The surface this binder covers belongs to a putative Pirin family protein from Bacteria. It is built mostly from strands and the loops between them. Much of it is greasy, with leucines, isoleucines, valines and phenylalanines, and lysines, an arginine and polar residues are scattered among them. The binder is a 66-residue minibinder with four strands and one helix.

The target sequence is: MKSVYHAADSRGTANHGWLKSRHTFSFGHYYDPKRMGFGTLLVINDDQVIGGQGFGTHPHRDMEIISIPLSSDLAHKDSMGNGSIIKNGDIQVMSAGTGVTHSEMNANADQIVKFLQIWIQPNKAGVTPRYQQISLADLIGKNEFGQVLSPNADDAGV

The starting binder, which serves as the first template, is: DDDYDYFKIVDDDDTLFLKFIYDVDTGLITLRIMRVDKDDPDVDVDDVKDGIIAEVKADGDAEIIV

This is the structural model for those sequences.
Amino acid sequence: MKSVYHAADSRGTANHGWLKSRHTFSFGHYYDPKRMGFGTLLVINDDQVIGGQGFGTHPHRDMEIISIPLSSDLAHKDSMGNGSIIKNGDIQVMSAGTGVTHSEMNANADQIVKFLQIWIQPNKAGVTPRYQQISLADLIGKNEFGQVLSPNADDAGV
Amino acid sequence: DDDYDYFKIVDDDDTLFLKFIYDVDTGLITLRIMRVDKDDPDVDVDDVKDGIIAEVKADGDAEIIV
């Protein structure tokens, strides 16, 4: 398999003041025809959000949405009735399916939150929306791969 | 059978390697994560990168290898 290296400083950049984002694949106003995704993996954004700010309530449909805080914490609320703090060291997944709305806010007023946002296109449209969150410490150890996201419900992880 | 990795920083001394496995027949993604202490003498980080599409160090930005 031929590999292509994507240096961090070669990624698309968006700066909205309260949000600084680096785009691994084409996203928003960033377009590179050679970086459209990897199979059904469509988005890997490395985001930084200033304290007290975030993404207000917005809709998703037919998308698997994963958030992994790398420093500080995220606050999540959605139309399914979930409200949670996604802490550094957690992985969160939300299946939008037939449709959800959610907000993703910096949980702390005085710190920048840094997190990965990952979008995966589902292979089936119209699934029932779901939300899951788990500590990575429960799934992975050192120096070996642990499974954290699987399409098979019998597998470990979310 | 295509492998695809990406990482997450857990603390100052750790590196996370993420492996996205894309099944071309089903269109489904599996994600696996490995945590590596960057100072661990039993692990050669460069050898781990040979199947890895992305790595970011504890204080650095993500790098994607596809």
């Amino acid at each position: 398999m031929k590999s292509v290296y994507h240096a961090a400083d070669s990624r698309g950049t968006a700066n909205h003041g309260w949000l600084k984002s680096r785009h691994t694949f084409s996203f928003g106003h960033y377009y590179d025809p050679k970086r459209m995704g990897f199979g059904t993996l469509l988005v890997i954004n490395d985001d930084q959000v200033i304290g007290g700010q975030g993404f207000g309530t917005h809709p998703h449909r037919d998308m698997e949405i994963i958030s992994i805080p790398l420093s500080s914490d995220l606050a999540h609320k959605d139309s399914m009735g979930n409200g949670s703090i996604i802490k550094n060291g957690d992985i969160q997944v939300m299946s939008a399916g037939t449709g959800v709305t959610h907000s993703e806010m910096n949980a702390n007023a005085d710190q920048i939150v840094k997190f990965l946002q990952i979008w995966i296109q589902p292979n089936k449209a119209g699934v029932t929306p779901r939300y899951q969150q788990i500590s990575l410490a429960d799934l992975i150890g050192k120096n070996e791969f642990g499974q954290v996201l699987s399409p098979n419900a019998d597998d470990a992880g979310v | 059978d295509d492998d695809y990795d990406y990482f997450k920083i857990v603390d100052d001394d750790d590196t996370l390697f993420l492996k996205f496995i894309y099944d071309v027949d089903t269109g489904l993604i599996t994600l696996r994560i490995m945590r590596v202490d960057k100072d661990d003498p039993d692990v050669d980080v460069d050898d781990v990168k040979d199947g890895i599409i992305a790595e970011v160090k504890a204080d650095g930005d993500a790098e994607i290898i596809v």

In the starting complex, the binder's strand 2 sets F20 against the target's L41, I44 and I118, and Y22 against the target's F38, G39 and T40. Strand 3 lays L31 along the target's V148 and L149, joined by backbone hydrogen bonds. Strand 4 pairs with the target near V4 and H6. All structures and outcomes here are computed from models and interface scores; none has been measured. Each step is judged against the template, the best predicted design so far.

The first step is A62->L, in strand 4. The change is tolerated in the prediction, ranking level with the template, which stays as it is. A62 only grazes the target's A8, R11 and D46, and L62 finds no lasting partner. The binder also settles differently, losing D2's contact with M1, E63's hydrogen bond to Y5 and I64's backbone pairing with H6. Why these losses cost nothing overall is not clear from the contacts.

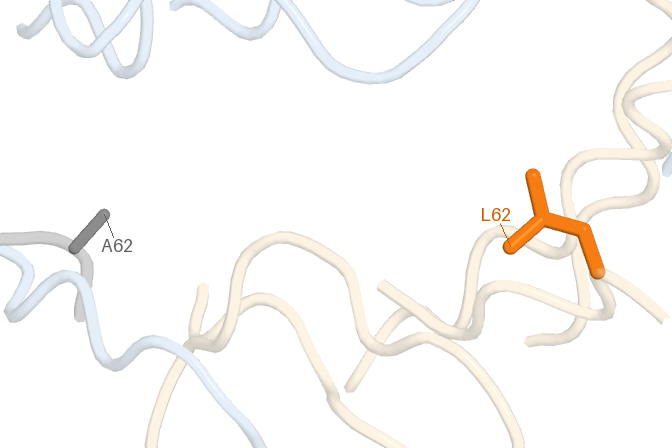
Close-up of A62->L, with the old side chain in gray, the new one in orange and the old binder laid onto the new pose; target residues would be blue, but none is close enough to be drawn. Dashes in these pictures mark polar contacts in a single prediction; some don't hold up in repeat predictions, and the text doesn't count them.

The next step is D37->E, in strand 3. It comes out even with the template in silico, so D37 is kept. The aspartate merely brushes the target's K142 and N143, whereas the longer glutamate rests on K142 and forms a salt bridge with it. Opposite charges suit each other here, yet the prediction gives this new contact no net value.

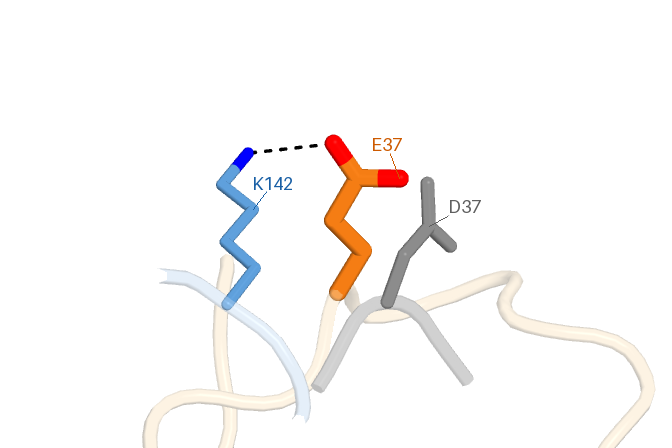
Close-up of D37->E beside the target's K142.

Now two changes arrive together: L31->V in strand 3 and I64->T in strand 4. The pair is predicted to be tolerated, neither better nor worse, and the template is unchanged. V31 keeps both the backbone pairing and the side-chain contact with the target's V148 and L149, probably because valine is still hydrophobic. T64 gives up its pairing with H6 and its contacts with H6 and T24, and only skims V4. With both made at once, neither effect can be isolated.

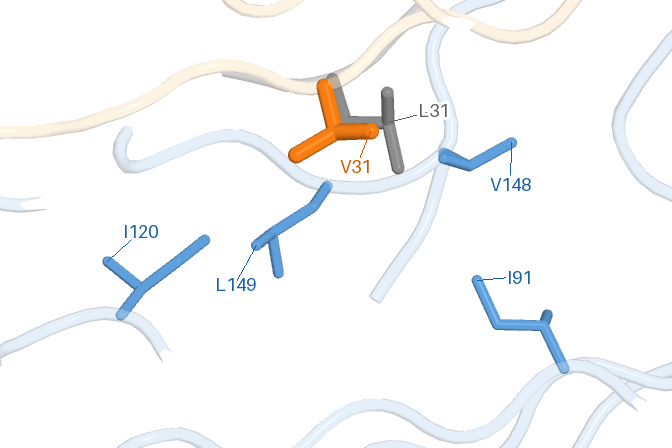
Close-up of L31->V, with the target's I91, I120, V148 and L149.

D5->A, in strand 1, follows. This is a far better predicted binder, and A5 is carried forward in the new template. D5 has no lasting contact with the target, while A5 sits against F38. Elsewhere F7 reaches L116 and V66 reaches F38, though D2 leaves M1 and E63 loses its hydrogen bond to Y5. A likely reason is that a small, uncharged side chain suits the space beside the target's aromatic F38 better than a carboxylate does.

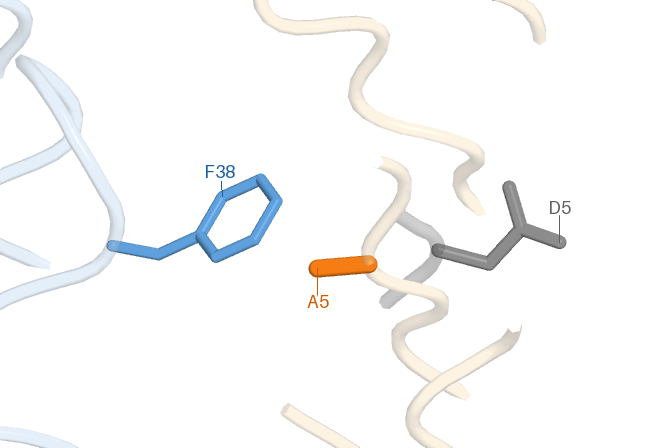
Close-up of D5->A beside the target's F38, with the old binder laid onto the new pose.

On this template, V43->Y in a loop is combined with E55->V in the helix. The double change matches the template in silico, without a clear gain or loss, and is not kept. Y43 stays against the target's N143 and adds a hydrogen bond to its backbone. E55 grazes H6, whereas V55 leans on F38. Meanwhile I64 leaves T24 and V66 leaves F38, so the gains may simply be offset by the losses.

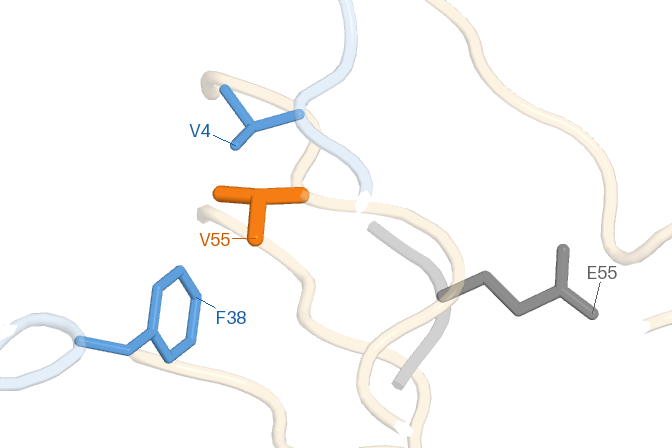
Close-up of E55->V, with the target's V4 and F38 and the old binder laid onto the new pose.

Another pair changes Y4->G in strand 1 and D37->N in strand 3. Together they are predicted to be badly damaging, and the template stands. Both Y4 and G4 only skim the target's F38, and N37 keeps a light touch on N143 but not on K142. I64 and V66 also lose their contacts with T24 and F38. The glycine removes a whole aromatic side chain, which may matter, but this step alone cannot say which change does the harm.

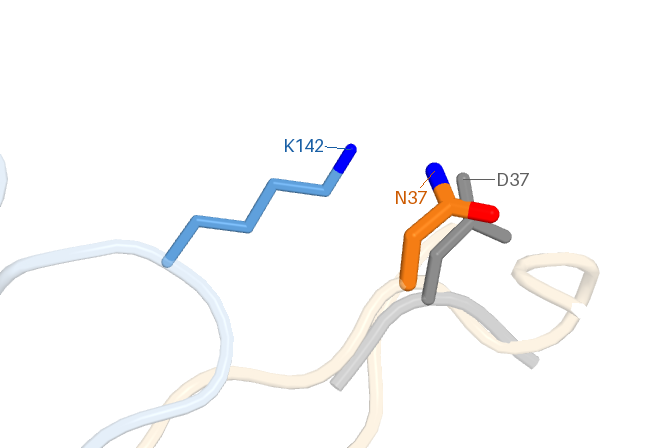
Close-up of D37->N, with the target's K142.

Attention moves to D11, in a loop, with D11->L. The result is a tie with the template, and D11 stays. Both side chains only graze the target's L70, so the leucine gains no firm greasy contact. The binder shifts slightly in the model: F7 picks up T24 but drops L116, L18 drops L116 and I64 drops T24.

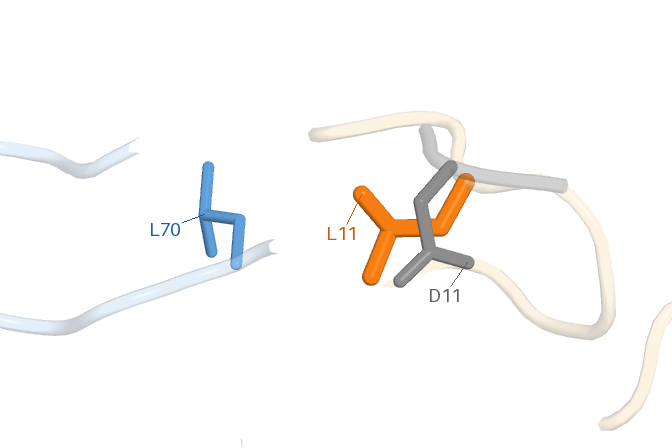
Close-up of D11->L beside the target's L70.

The same loop position changes again, as D11->N, together with E63->D in strand 4. The pair outperforms the template in silico, and both changes are carried forward. N11 rests on the target's L70 and hydrogen-bonds to K114. At position 63, E63 touches Y5 while D63 sits against F38. F7 and K8 now reach R11, and V10 bonds to K114 through its backbone, although I64 loses T24 and V66 loses F38. The asparagine's polar contact with K114 plausibly helps, but the credit cannot be divided between the two changes.

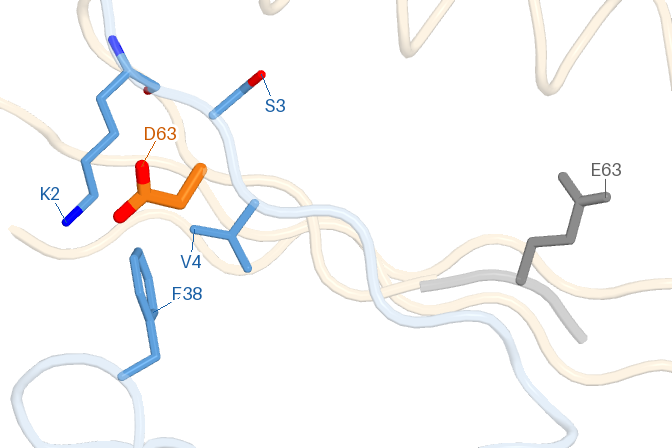
Close-up of E63->D, with the target's K2, S3, V4 and F38 and the old binder laid onto the new pose.

Y4 is tried once more, now alone, as Y4->R. The arginine is predicted to be severely damaging, so Y4 remains. The tyrosine's light touch on the target's F38 disappears and R4 finds no lasting partner. The binder moves: Y6 gains backbone pairing with K2 and V4, but D3 loses F38, Y6 loses F145 and F7 loses R11. Like glycine, arginine lacks an aromatic ring, and that shared loss may be what hurts.

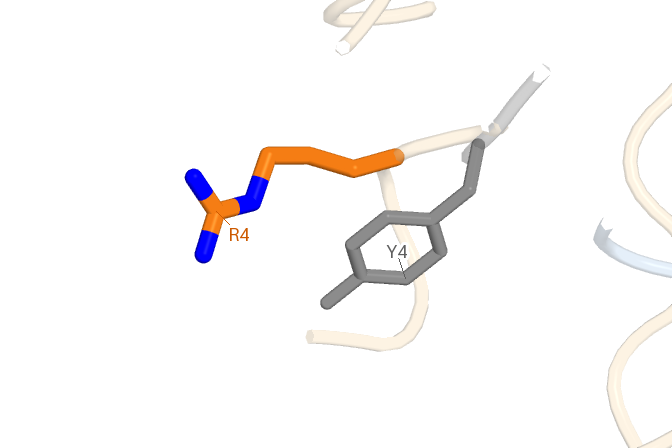
Close-up of Y4->R with the old binder laid onto the new pose; no target residue is close enough to be drawn.

Y22->F, in the middle of strand 2, removes a single hydroxyl. It is a poorer predicted binder, and Y22 stays. The tyrosine lies against the target's F38, G39 and T40; F22 keeps F38 but trades G39 and T40 for L41. D40 gains a salt bridge with K142, while F7 loses R11 and L116, and K8 loses its backbone hydrogen bond to R11. The ring alone seems not to be enough, and the polar hydroxyl probably suits this stretch.

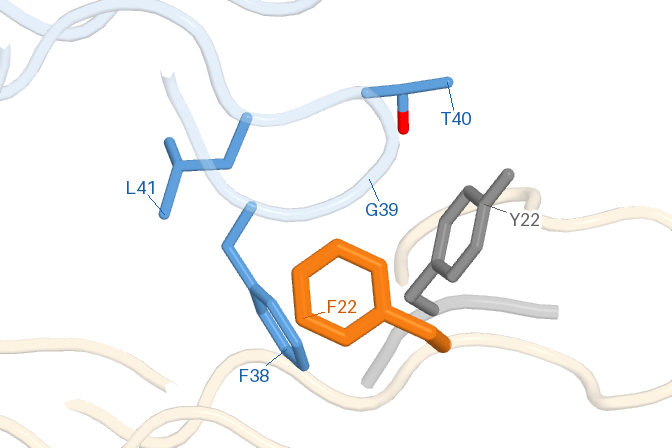
Close-up of Y22->F, with the target's F38, G39, T40 and L41.

Two hydrophobic residues turn polar in the following step: I29->Q in strand 3 and V66->S at the end of the chain. The pair falls far behind in the prediction and is not kept. Q29 still touches the target's I120 and adds a hydrogen bond to the backbone of Q121. S66, by contrast, loses everything V66 had: contact with Y5 and backbone pairing with H6 and A8. Trading greasy surface for polar groups is a plausible cause, though the two changes are not separated.

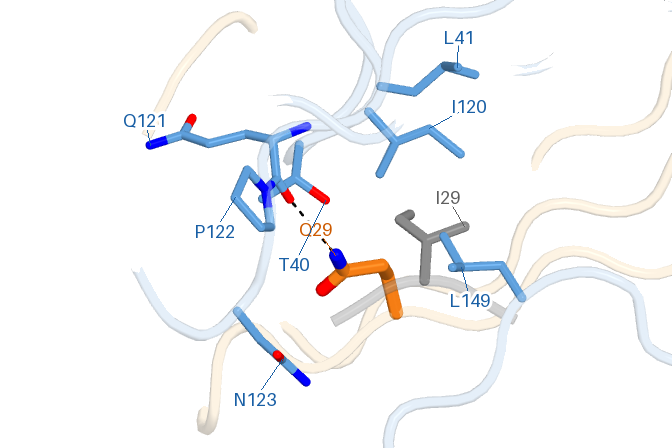
Close-up of I29->Q, with the target's T40, L41, I120, Q121, P122, N123 and L149.

Strand 3 is also the setting for L31->K with M34->Q. This pair is predicted to be strongly damaging, and the template holds. L31 lies on the target's V148 and L149, and M34 on N143, E144 and F145. With the changes, the model no longer places the binder reliably, so no new contacts can be read. Putting a charged lysine against V148 and L149 is a likely part of the problem, but M34->Q may contribute.

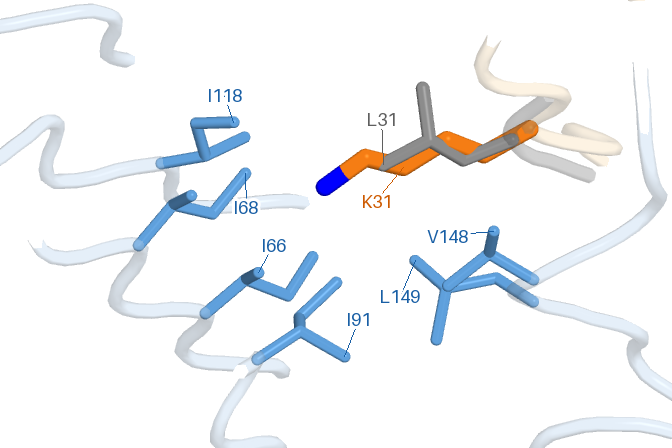
Close-up of L31->K, with the target's I66, I68, I91, I118, V148 and L149.

D2->L in strand 1 comes with K49->I in the helix. The pair comes out ahead in the prediction, and both changes enter the new template. L2 only skims the target's M1 and K2, while I49 moves from a graze to firm contact with Y5. Nearby, D3 gains a hydrogen bond to the backbone of K2, and Y4 meets M1. F7 loses R11 and L116, and L31 loses L149. A greasy isoleucine suits an aromatic neighbor better than a lysine does, which may explain some of the gain, but the two changes remain unseparated.

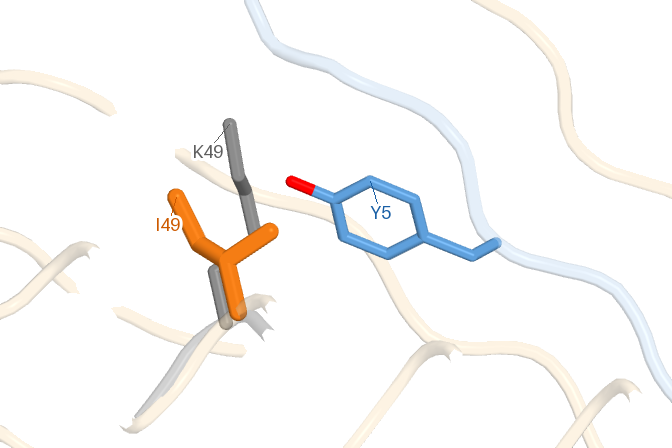
Close-up of K49->I beside the target's Y5.

Position 63 is revisited with D63->Y. This change underperforms in silico, and D63 is retained. The aspartate touches the target's V4 while its backbone pairs with S3 and Y5. Y63 touches more of the target, namely V4, H6, F25 and F38, and hydrogen-bonds to H6. However, it loses that pairing, and D3 and Y4 lose their contacts with K2 and M1. The added aromatic surface apparently does not repay the disturbed strand edge.

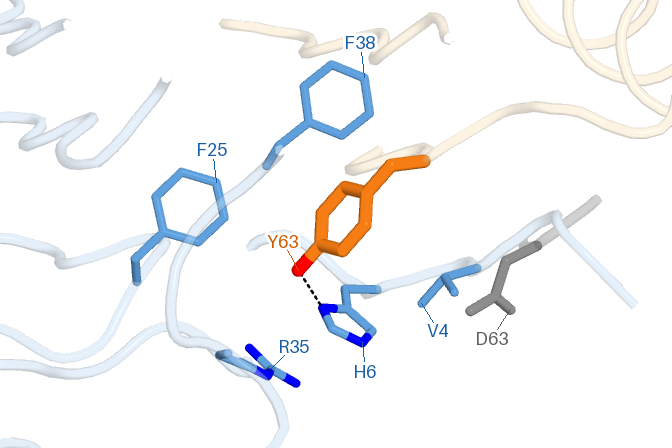
Close-up of D63->Y, with the target's V4, H6, F25, R35 and F38 and the old binder laid onto the new pose.

The next pair is A5->D with D63->E, restoring the starting residues at both positions. It lands behind the template in the prediction and is set aside. D5 touches the target's V4 and F38 and hydrogen-bonds to H6, while E63 keeps its backbone pairing and adds a salt bridge with the target's R35. On contacts alone this looks like an improvement, so they do not explain the result. A charge returning beside F38 may be part of it.

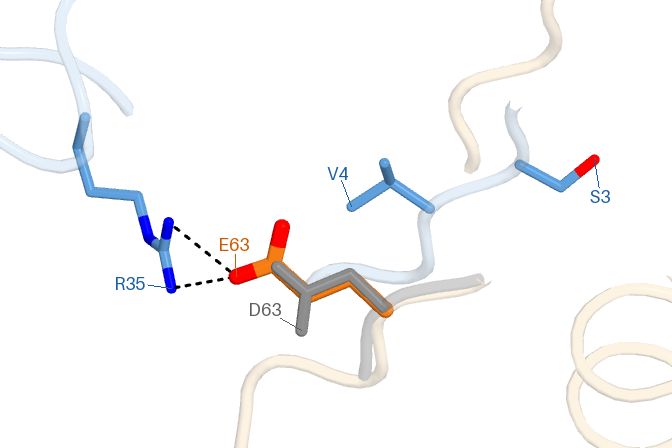
Close-up of D63->E, with the target's S3, V4 and R35.

I9->A trims a hydrophobic side chain in strand 1. The shorter residue is a poorer predicted binder, and I9 stays. I9 leans on the target's L116; A9 still meets L116 and also L70. D12 gains contacts with L70 and S71, but K8 loses its backbone pairing with H6 and its contacts with Y5 and A7. Alanine simply offers less greasy surface, a probable reason for the drop.

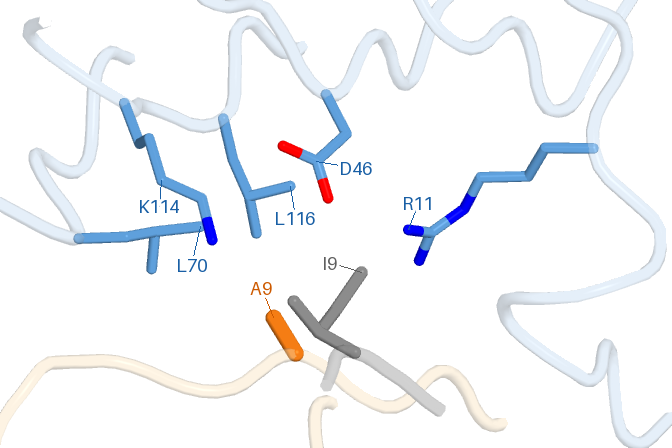
Close-up of I9->A, with the target's R11, D46, L70, K114 and L116.

T26->S, in the loop between strands 2 and 3, is a small change. It is predicted to be neutral, and T26 is kept. The residue's one contact is a hydrogen bond from its own backbone to the target's N123, and it is the same before and after. Since the side chain makes no contact, losing a methyl group would be expected to matter little.

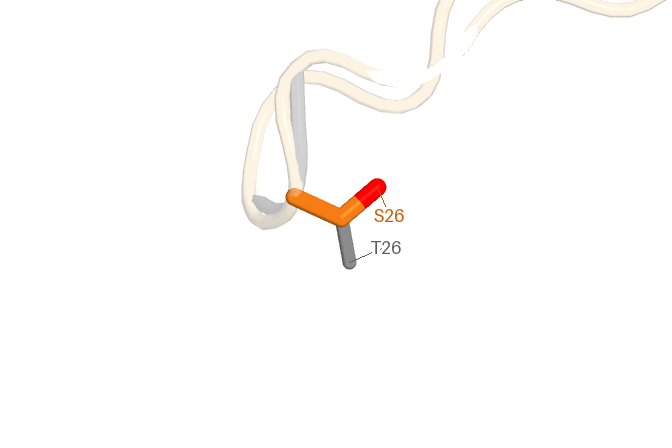
Close-up of T26->S; no target residue is close enough to be drawn.

I52->E places a charge in the helix. The prediction puts it far behind the template, which is unchanged. I52 rests on the target's Y5, whereas E52 turns up against F145. I53 also loses Y5, V56 loses V4 and R35 loses its backbone pairing with G141. A negative charge is probably a poor substitute for a greasy side chain in this patch.

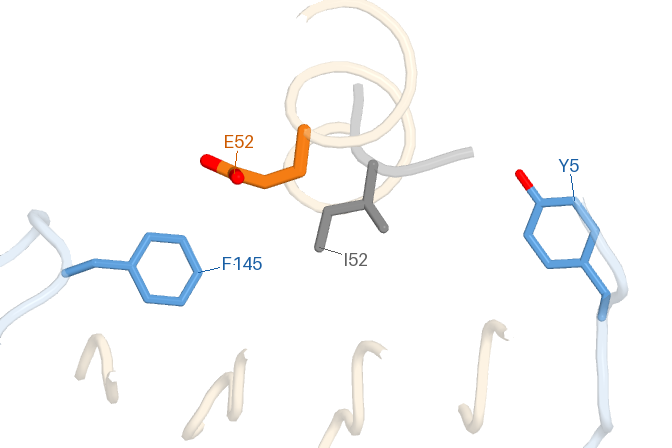
Close-up of I52->E, with the target's Y5 and F145.

The best design overall is therefore the template that gained D2->L and K49->I, which also carries D5->A, D11->N and E63->D. It is a far better predicted binder than the starting design, though whether it binds in reality is unknown. Its sequence is: DLDYAYFKIVNDDDTLFLKFIYDVDTGLITLRIMRVDKDDPDVDVDDVIDGIIAEVKADGDADIIV

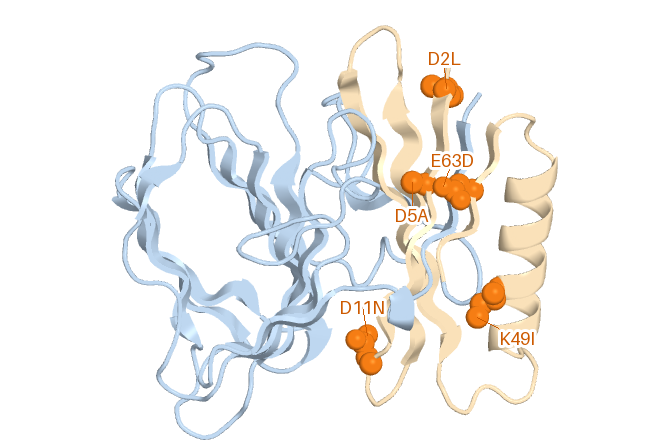
The whole complex, target in pale blue and binder in pale orange, with the side chains that differ from the start shown as orange spheres.

What does this target want from a binder? The predictions favor a first strand that is aromatic at Y4, small and uncharged at position 5 beside the target's F38, and bulky and greasy at I9 against L116. They favor a tyrosine at position 22, where phenylalanine is not an equal substitute. In strand 3, I29 and L31 face hydrophobic target residues. Polar or charged replacements there accompany large predicted losses, though always alongside a second change. Valine at 31 appears tolerable, again only as part of a pair.

The helix should show greasy residues to the target's Y5. I52 is the clearest case, since its change was made alone, and I49 fits the same pattern. In the loop, N11 reaches both L70 and K114, while leucine there gains nothing. At position 63 aspartate is preferred to tyrosine; its advantage over glutamate is less certain, because those two were compared only in combination with other changes.

The main things to avoid are charges set against greasy or aromatic patches, and bulk that disturbs the pairing of strand 4. Positions 26, 37 and 62 accept the single changes tried with little predicted effect. Finally, extra contacts are not a reliable guide by themselves: a new salt bridge at position 37 and a broader aromatic contact at position 63 both fail to improve the prediction.